The target was a (d)CMP kinase from Actinomycetes, and the sequence may be one domain of it: MIGRVLAAPPRLGAVRLVAIDGPSGAGKSTVAAQLAADLREQGVSTAVVPTDHFATWTDPVAWWPRLVEGVLDPLAANRPGGYKQMIWADGIPRPGDLITVGVPEVLIVEGVSAGRRSVQHRISLLVWAECADPGTRLARSVARDGEASRAELSRWQAFETGWFAVDGTRERADVRVRS
The binder was a nanobody (VHH), and its starting sequence was: QVQLQESGGGLVMTGGSLRLSCAVSGRTTDAYSYAWFRQAPGKEREFVSGMDIFYGLLYSADSVKDRFTISRDKTKNTVYLQMNSLKPEDTAVYYCAASTAPGVRLEAFEKAKAYWGQGTQVTVSS

The two are predicted to dock like this:
């Protein structure tokens, strides 16, 4: 994967944007962490921005302008990015800490809709993370977030199925990684 | 064991600058995050600024936005807090901390195994 990342031309100004997309519980964050570690071992400066920093239950993909304005546009102009992370306090989403993103050689954006068609022209490499069994994906998500979240996570997975069918994300991927 | 030792505190005038240093020794390869916290008399300890080494992201509390910058020199194994445009409200004991658990949130330093320095006093006079 590193070889493909470094062989691809930068399309976010001088930054190579790697989008790691796929359904919840498919191991996107693990793939992102491993790729970042491997790139850094090669001396390649790398930042990881999870879409979970922006997403809320009531705004599953409409938050995208905050990522564009806070991260993609600044980095495309060779300027550091900045945004407030969304956090949950007592079950209520609230703006959290200010996060600064330096100008890296590689930016990894990981999460549902990271590889959306509207951003495809800025992506150097689109990675699709998948798990064949929806039941396994839900079990992984519940184990991570707790049993109390099961109903919300199930509704979220139904949303994802519709989103990926419309966006065609899997079909456009350059690389597929199975867990 | 990770050991942390802060230095660089002192007395400074309003509008002035200080740079705090945190010397990190011991088994530092297990650290996932570094952060600065502060505690003023009669107040709870609060987050100031942090860095997530895993994701390569920097974090700041709103109260120090655009004034304080965290950085790290890997060759000196030292974490810095550059404090500019200091205000009397910044008067506190400043603590350096390291977390050994993966995480990008302030809670990682409260719930995971974390190492703390002894603190360094910063006093901002009017």
């Amino acid at each position: 994967m590193i070889g493909r990342v470094l062989a691809a031309p930068p399309r976010l100004g001088a930054v190579r944007l790697v989008a790691i997309d796929g359904p919840s519980g498919a191991g996107k964050s693990t793939v992102a962490a491993q790729l970042a570690a491997d790139l850094r071992e090669q001396g390649v400066s790398t930042a990881v921005v999870p879409t979970d920093h922006f997403a809320t239950w009531t705004d599953p993909v409409a938050w995208w302008p905050r990522l564009v304005e806070g991260v993609l546009d600044p980095l495309a102009a060779n300027r550091p990015g900045g945004y407030k992370q969304m956090i949950w306090a007592d079950g209520i989403p609230r703006p959290g800490d200010l996060i600064t993103v330096g100008v890296p050689e590689v930016l990894i954006v990981e999460g549902v809709s990271a590889g959306r068609r509207s951003v495809q022209h800025r992506i150097s490499l689109l990675v699709w993370a998948e798990c064949a069994d929806p039941g396994t994906r839900l079990a992984r998500s519940v184990a991570r977030d707790g049993e109390a979240s099961r109903a919300e996570l199930s509704r979220w997975q139904a949303f994802e199925t519709g989103w990926f069918a419309v966006d065609g994300t899997r079909e456009r991927a350059d690389v597929r990684v199975r867990s | 064991q990770v050991q942390l030792q802060e230095s660089g505190g002192g007395l400074v005038m309003t509008g002035g600058s200080l740079r705090l240093s945190c010397a990190v020794s011991g088994r530092t390869t297990d650290a996932y995050s570094y952060a600065w916290f502060r505690q003023a008399p009669g107040k709870e300890r609060e987050f100031v600024s942090g860095m997530d080494i895993f994701y390569g992201l920097l974090y700041s509390a709103d109260s120090v936005k655009d004034r304080f910058t965290i950085s790290r020199d890997k060759t000196k194994n030292t974490v810095y807090l550059q404090m500019n445009s200091l205000k009397p409200e910044d008067t506190a004991v400043y603590y350096c901390a390291a977390s050994t658990a993966p995480g990008v949130r302030l809670e990682a330093f409260e719930k995971a195994k974390a190492y703390w320095g002894q603190g360094t006093q910063v006093t901002v006079s009017s």

Both chains were numbered sequentially from their first residue, so the nanobody numbers do not follow an antibody scheme. Enzymes of this family move a phosphate group from ATP onto CMP or dCMP.

The site on the target was built mostly from strands: T46 to P50, Y83 to Q85, and G96 to V101. R40 and H53 added a helical border. It offered a greasy surface (V48, I99, V101), exposed strand backbone, and a few charges, notably the basic R40 and K84 and the acidic D97.

The starting nanobody met this surface mainly with CDR2. The backbones of its Y55, L58 and S60 hydrogen-bonded to the backbones of the target's V48, T100 and L98. Its L57 and Y59 packed against the target's I99, and its F54 lay against A33 while its backbone bonded to R40. Outside CDR2, D62 formed a salt bridge with the target's K84, and R105 in CDR3 rested on I87.

All the effects below were computed from predicted structures and scored at the binding interface; none was measured in a laboratory. Each design was compared with the reference, meaning the best design up to that point.

The first design carried L58I and Y59M in CDR2 and V104S in CDR3. Together they were expected to hurt binding, so the starting nanobody remained the reference. The contacts hardly changed: I58 kept the backbone bond to the target's T100, M59 still packed on I99, and position 104 had no steady partner before or after. The contacts therefore did not explain the drop, and the trio could not show which mutation was responsible.

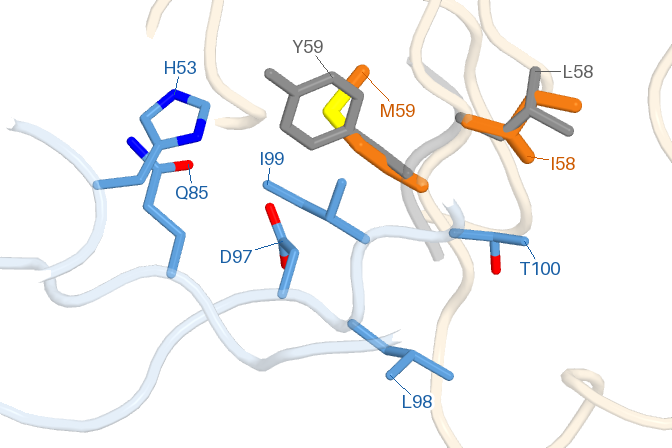
Close-up of Y59M and L58I, with the old side chains in gray, the new ones in orange, and target residues including D97, I99 and T100 in blue. Each close-up shows one of several predicted models, with close polar atoms joined by dashes; only those that persist from model to model count as bonds in the text.

The next design made Y59M alone. This single mutation was predicted to weaken binding, and the reference stayed as it was. Both the tyrosine and the methionine packed on the target's I99, so the contact survived in name. A likely reason for the loss is that a flat aromatic ring covered this greasy patch better than a slim, flexible chain.

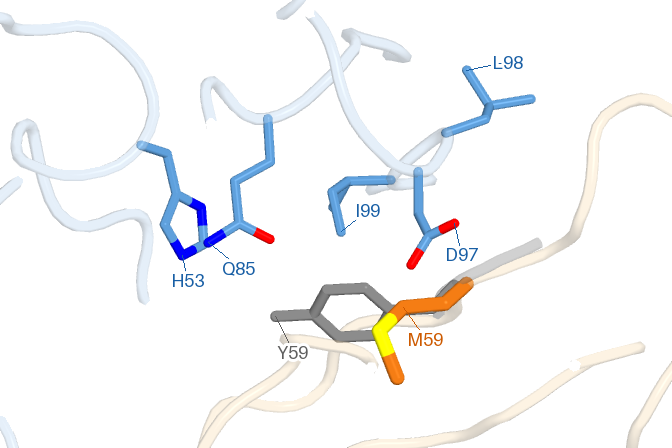
Close-up of Y59M, with the target's H53, Q85, D97, L98 and I99 drawn.

I53V shortened a greasy CDR2 side chain by one carbon. It was predicted to be harmless, with no real change in either direction, and the reference was kept. Residue 53 made only marginal contact with the target's R40, as isoleucine and as valine alike, so so small a trim had little to disturb.

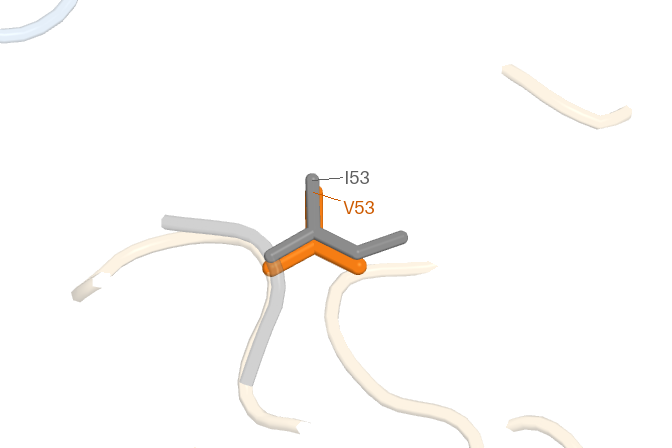
Close-up of I53V, where no target residue was close enough to be drawn.

S99L put a larger, greasy side chain into the nanobody's CDR3. The modelled interface neither improved nor deteriorated noticeably, and the reference did not change. Neither S99 nor L99 held a steady contact with the target, which fits the flat result.

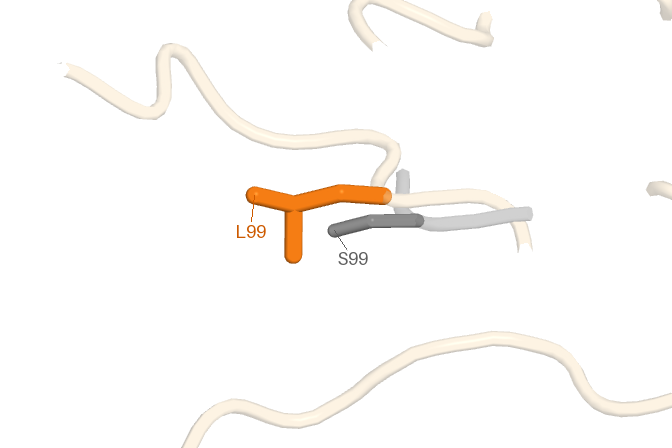
Close-up of S99L, where no target residue was close enough to be drawn.

Another design changed three CDR2 residues at once: F54Y, Y55A and Y59K. It was predicted to diminish binding severely, and the reference stood. Before the change, F54 packed on the target's A33, Y55 packed on V48 and P50, and Y59 packed on I99. Afterwards the model could not place these residues reliably, so no new contacts could be read. Swapping two aromatic side chains for a tiny one and a charged one probably cost greasy contact, but the share of each mutation stayed unknown.

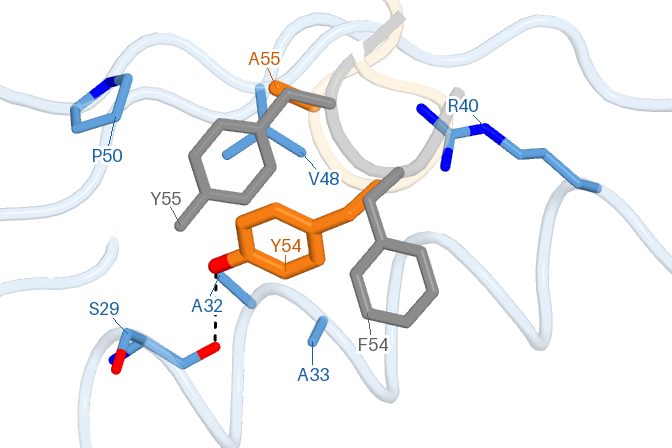
Close-up of Y55A and F54Y, with target residues including A33, R40, V48 and P50 drawn.

Y55W exchanged one aromatic residue for a bulkier one. It was expected to hurt, and the design was not carried forward. W55 kept the backbone pairing with the target's V48 and still packed on that residue. It gave up P50, but picked up A33 and a bond from its own backbone to R40. The listed contacts were thus no poorer, and they did not account for the loss; the extra bulk may have fitted awkwardly.

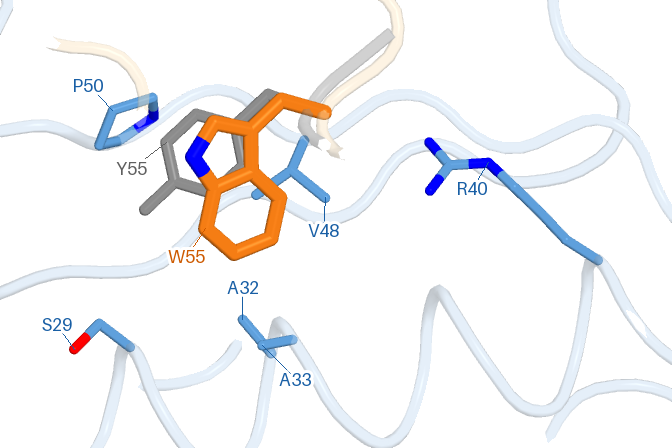
Close-up of Y55W, with target residues including A33, R40, V48 and P50 drawn.

The following design combined L58F, Y59R and R105N. The modelled interface deteriorated sharply, leaving the reference in place. The old residues had supplied a backbone bond to the target's T100, packing on I99, and packing on I87, in that order. None of the replacements settled into a trustworthy position. Placing a charged arginine where tyrosine had covered greasy I99 was a plausible contributor, though the three mutations could not be separated.

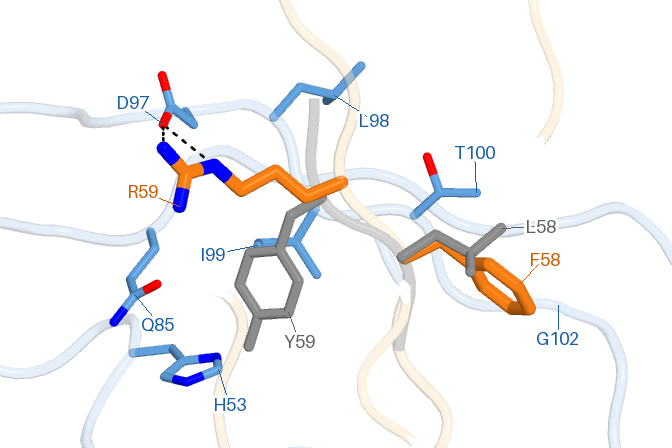
Close-up of Y59R and L58F, with target residues including D97, L98, I99 and T100 drawn.

Y55T, E107S and F109M came next, one in CDR2 and two in CDR3. As a group they were predicted to strengthen binding, and this design became the new reference. T55 held on to the backbone pairing with the target's V48 and packed on it, while the contact with P50 disappeared. Positions 107 and 109 had no steady partner before or after. A smaller side chain at 55 or the removal of a negative charge at 107 could each have helped, but nothing here divided the credit.

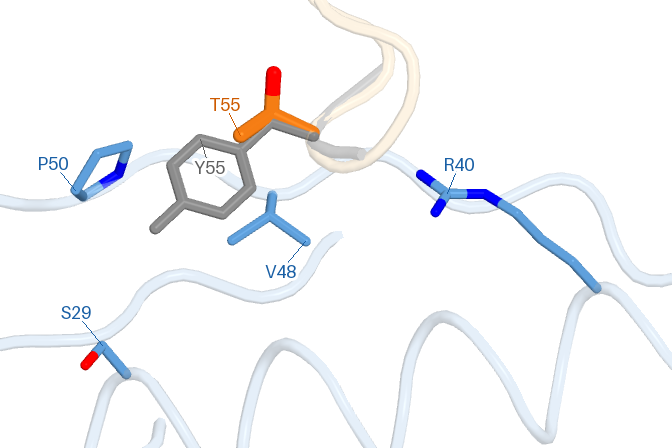
Close-up of Y55T, with the target's S29, R40, V48 and P50 drawn.

On that new reference, a design introduced F54Y, L58T and Y59W together. It was predicted to be very harmful, and the reference was retained. F54 had bonded to the target's R40 through its backbone, L58 had paired with T100, and Y59 had packed on I99. The variant's residues had no dependable placement, so the contacts could not say what failed. One possibility is that polar, shorter threonine served poorly in leucine's place, but the trio hid each separate effect.

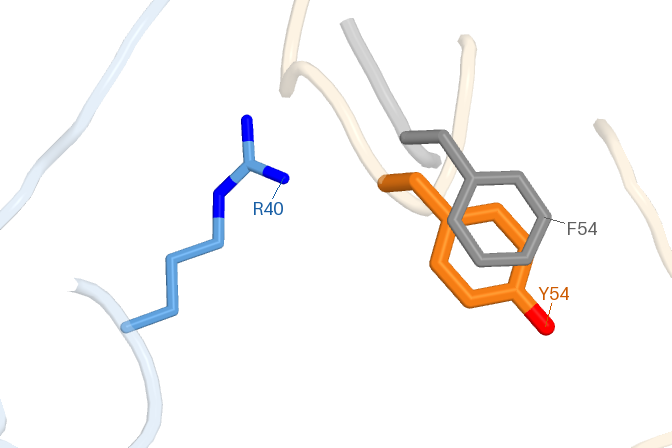
Close-up of F54Y, with the variant laid onto the earlier design's pose and the target's R40 drawn.

T55Q then lengthened the side chain at position 55 and kept it polar. This mutation was predicted to boost binding, and Q55 entered the reference. The backbone pairing with the target's V48 was preserved, whereas the side-chain packing on V48 was no longer seen. Fewer contacts with a better result meant that the contacts did not explain the gain. Glutamine's longer polar chain may simply have suited this spot, near charged R40, better than threonine did.

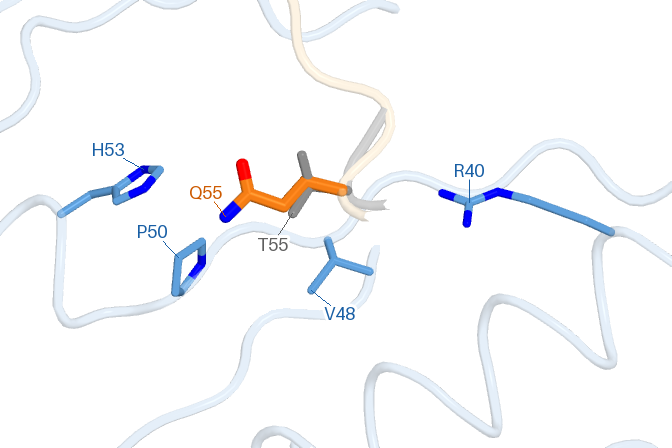
Close-up of T55Q, with the target's R40, V48, P50 and H53 drawn.

A31S added a single hydroxyl group in CDR1. It was expected to help, and S31 was carried forward. Neither alanine nor serine touched the target steadily, yet contacts shifted elsewhere: the backbone of I53 now bonded to the target's R40, and L58 packed on T100, while K65 lost its packing on L98. The benefit was probably indirect, through a small resettling of the nanobody, although the contacts could not prove it.

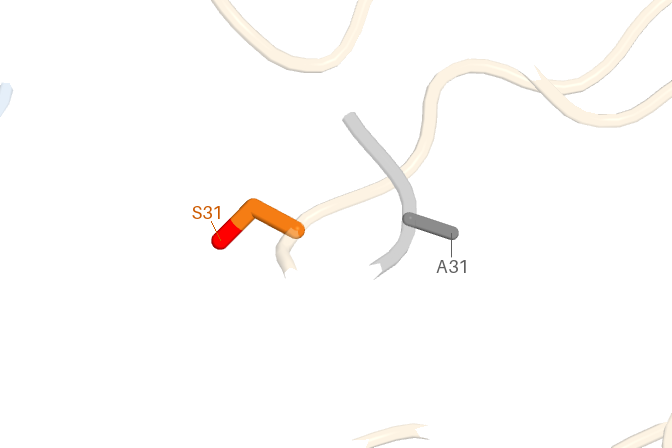
Close-up of A31S, with the old binder laid onto the new pose and no target residue close enough to be drawn.

L58H replaced a greasy CDR2 side chain with a polar ring. It was predicted to weaken binding greatly, and L58 was kept. H58 retained the backbone bond to the target's T100 but lost the side-chain packing on it. Nearby, F54 gained packing on A33, A36 and V48, while Q55 lost its backbone pairing with V48. Histidine's polarity likely made it a poor substitute for leucine here.

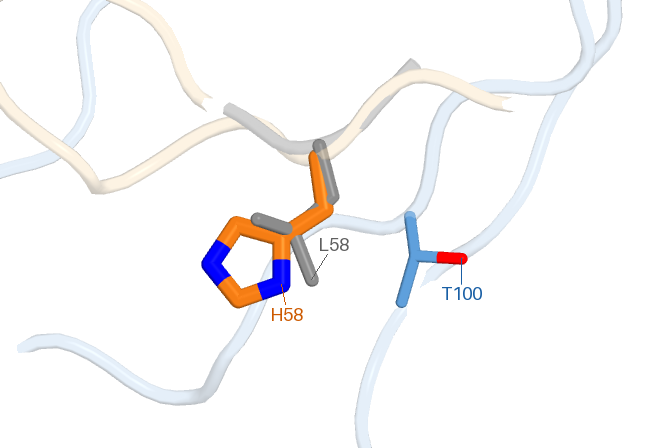
Close-up of L58H, with the target's T100 drawn.

T100N altered the nanobody's own T100, in CDR3, not the target residue of the same number. It was predicted to make no real difference, so the reference was unchanged. Neither side chain had a steady contact with the target, and one modest polar group had replaced another.

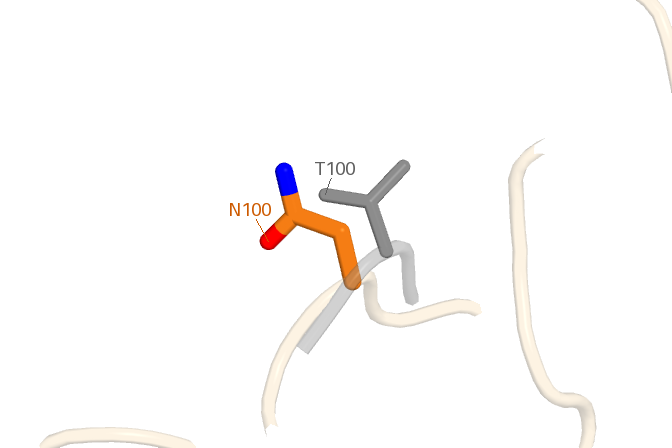
Close-up of T100N, where no target residue was close enough to be drawn.

Another design joined I53V, Q55T and A108D. The combination was expected to hurt binding, and the reference held. V53 made only marginal contact with the target's R40, where I53 had bonded through its backbone. T55 kept its backbone bonds to R40 and V48 and regained packing on V48. L58 lost its packing on T100, while K65 regained L98 and S107 formed a hydrogen bond to D97. The lost contacts may have outweighed the new ones, but no single mutation could be blamed.

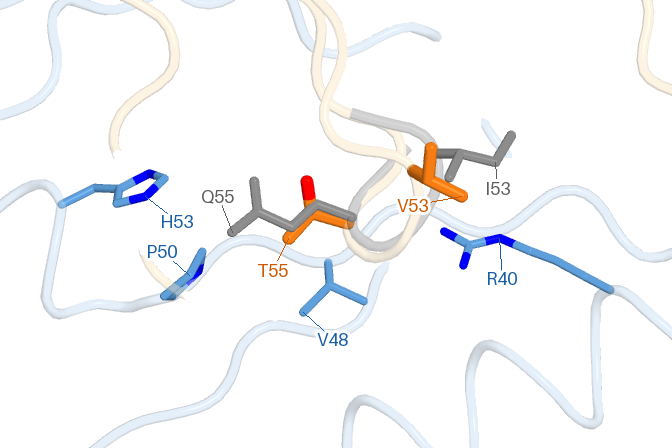
Close-up of Q55T and I53V, with the target's R40, V48, P50 and H53 drawn.

T28D, Q55T and S99L were also tried together, spanning all three CDRs. The design was predicted to diminish binding severely, and it was not adopted. T55 kept the backbone bonds to the target's R40 and V48, and positions 28 and 99 had no steady contact before or after. F47 gained packing on D97, while L58 lost its packing on T100. These modest shifts did not explain so large a drop. S99L had been neutral alone in an earlier background, which made the other two mutations likelier suspects without settling the matter.

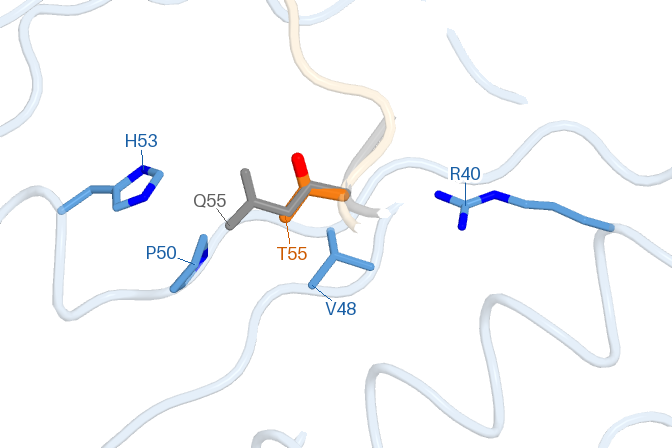
Close-up of Q55T, with the target's R40, V48, P50 and H53 drawn.

The best design overall was therefore the one that had gained S31, carrying A31S, Y55Q, E107S and F109M relative to the start: QVQLQESGGGLVMTGGSLRLSCAVSGRTTDSYSYAWFRQAPGKEREFVSGMDIFQGLLYSADSVKDRFTISRDKTKNTVYLQMNSLKPEDTAVYYCAASTAPGVRLSAMEKAKAYWGQGTQVTVSS

It was predicted to bind far better than the starting nanobody, with a confidently modelled interface. The backbones of I53, F54 and Q55 all bonded to the target's R40, D62 kept its salt bridge with K84, and R105 now formed one with D97.

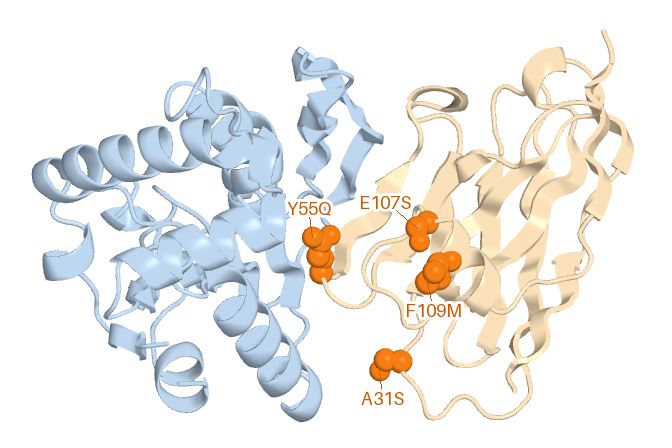
The whole final complex, with the target in pale blue, the binder in pale orange, and the side chains that differ from the start as orange spheres.

Taken together, the predictions favored a binder whose CDR2 paired with the target's strands through its backbone and covered the greasy surface between the charges. Position 59 favored tyrosine against I99: methionine alone was worse, and lysine, arginine and tryptophan appeared only in groups that did much worse. Position 58 favored leucine near T100. Histidine alone was much worse, while isoleucine, phenylalanine and threonine were tried only in losing combinations.

Position 55 favored a polar side chain without tryptophan's bulk, and glutamine beat threonine in the one direct comparison. F54 was best left alone, with the doubt that tyrosine there was never tested by itself. Serine at 31 helped despite touching nothing, a reminder that useful mutations can lie outside the contact surface. L57, S60 and D62 were never varied, but their contacts with I99 and V101, with L98, and with K84 ran from the start to the final design, which made them sensible to keep. R105 also looked worth keeping for its salt bridge with D97, although its replacement was tested only within a group.

The predictions gave reasons to avoid polar or charged replacements at the greasy CDR2 contacts, and extra bulk at 55. New acidic residues at 28 and 108 appeared only in losing groups, so they called for caution, not a firm rule. The nanobody's positions 99 and 100 tolerated the single changes tried there and offered little to gain from them.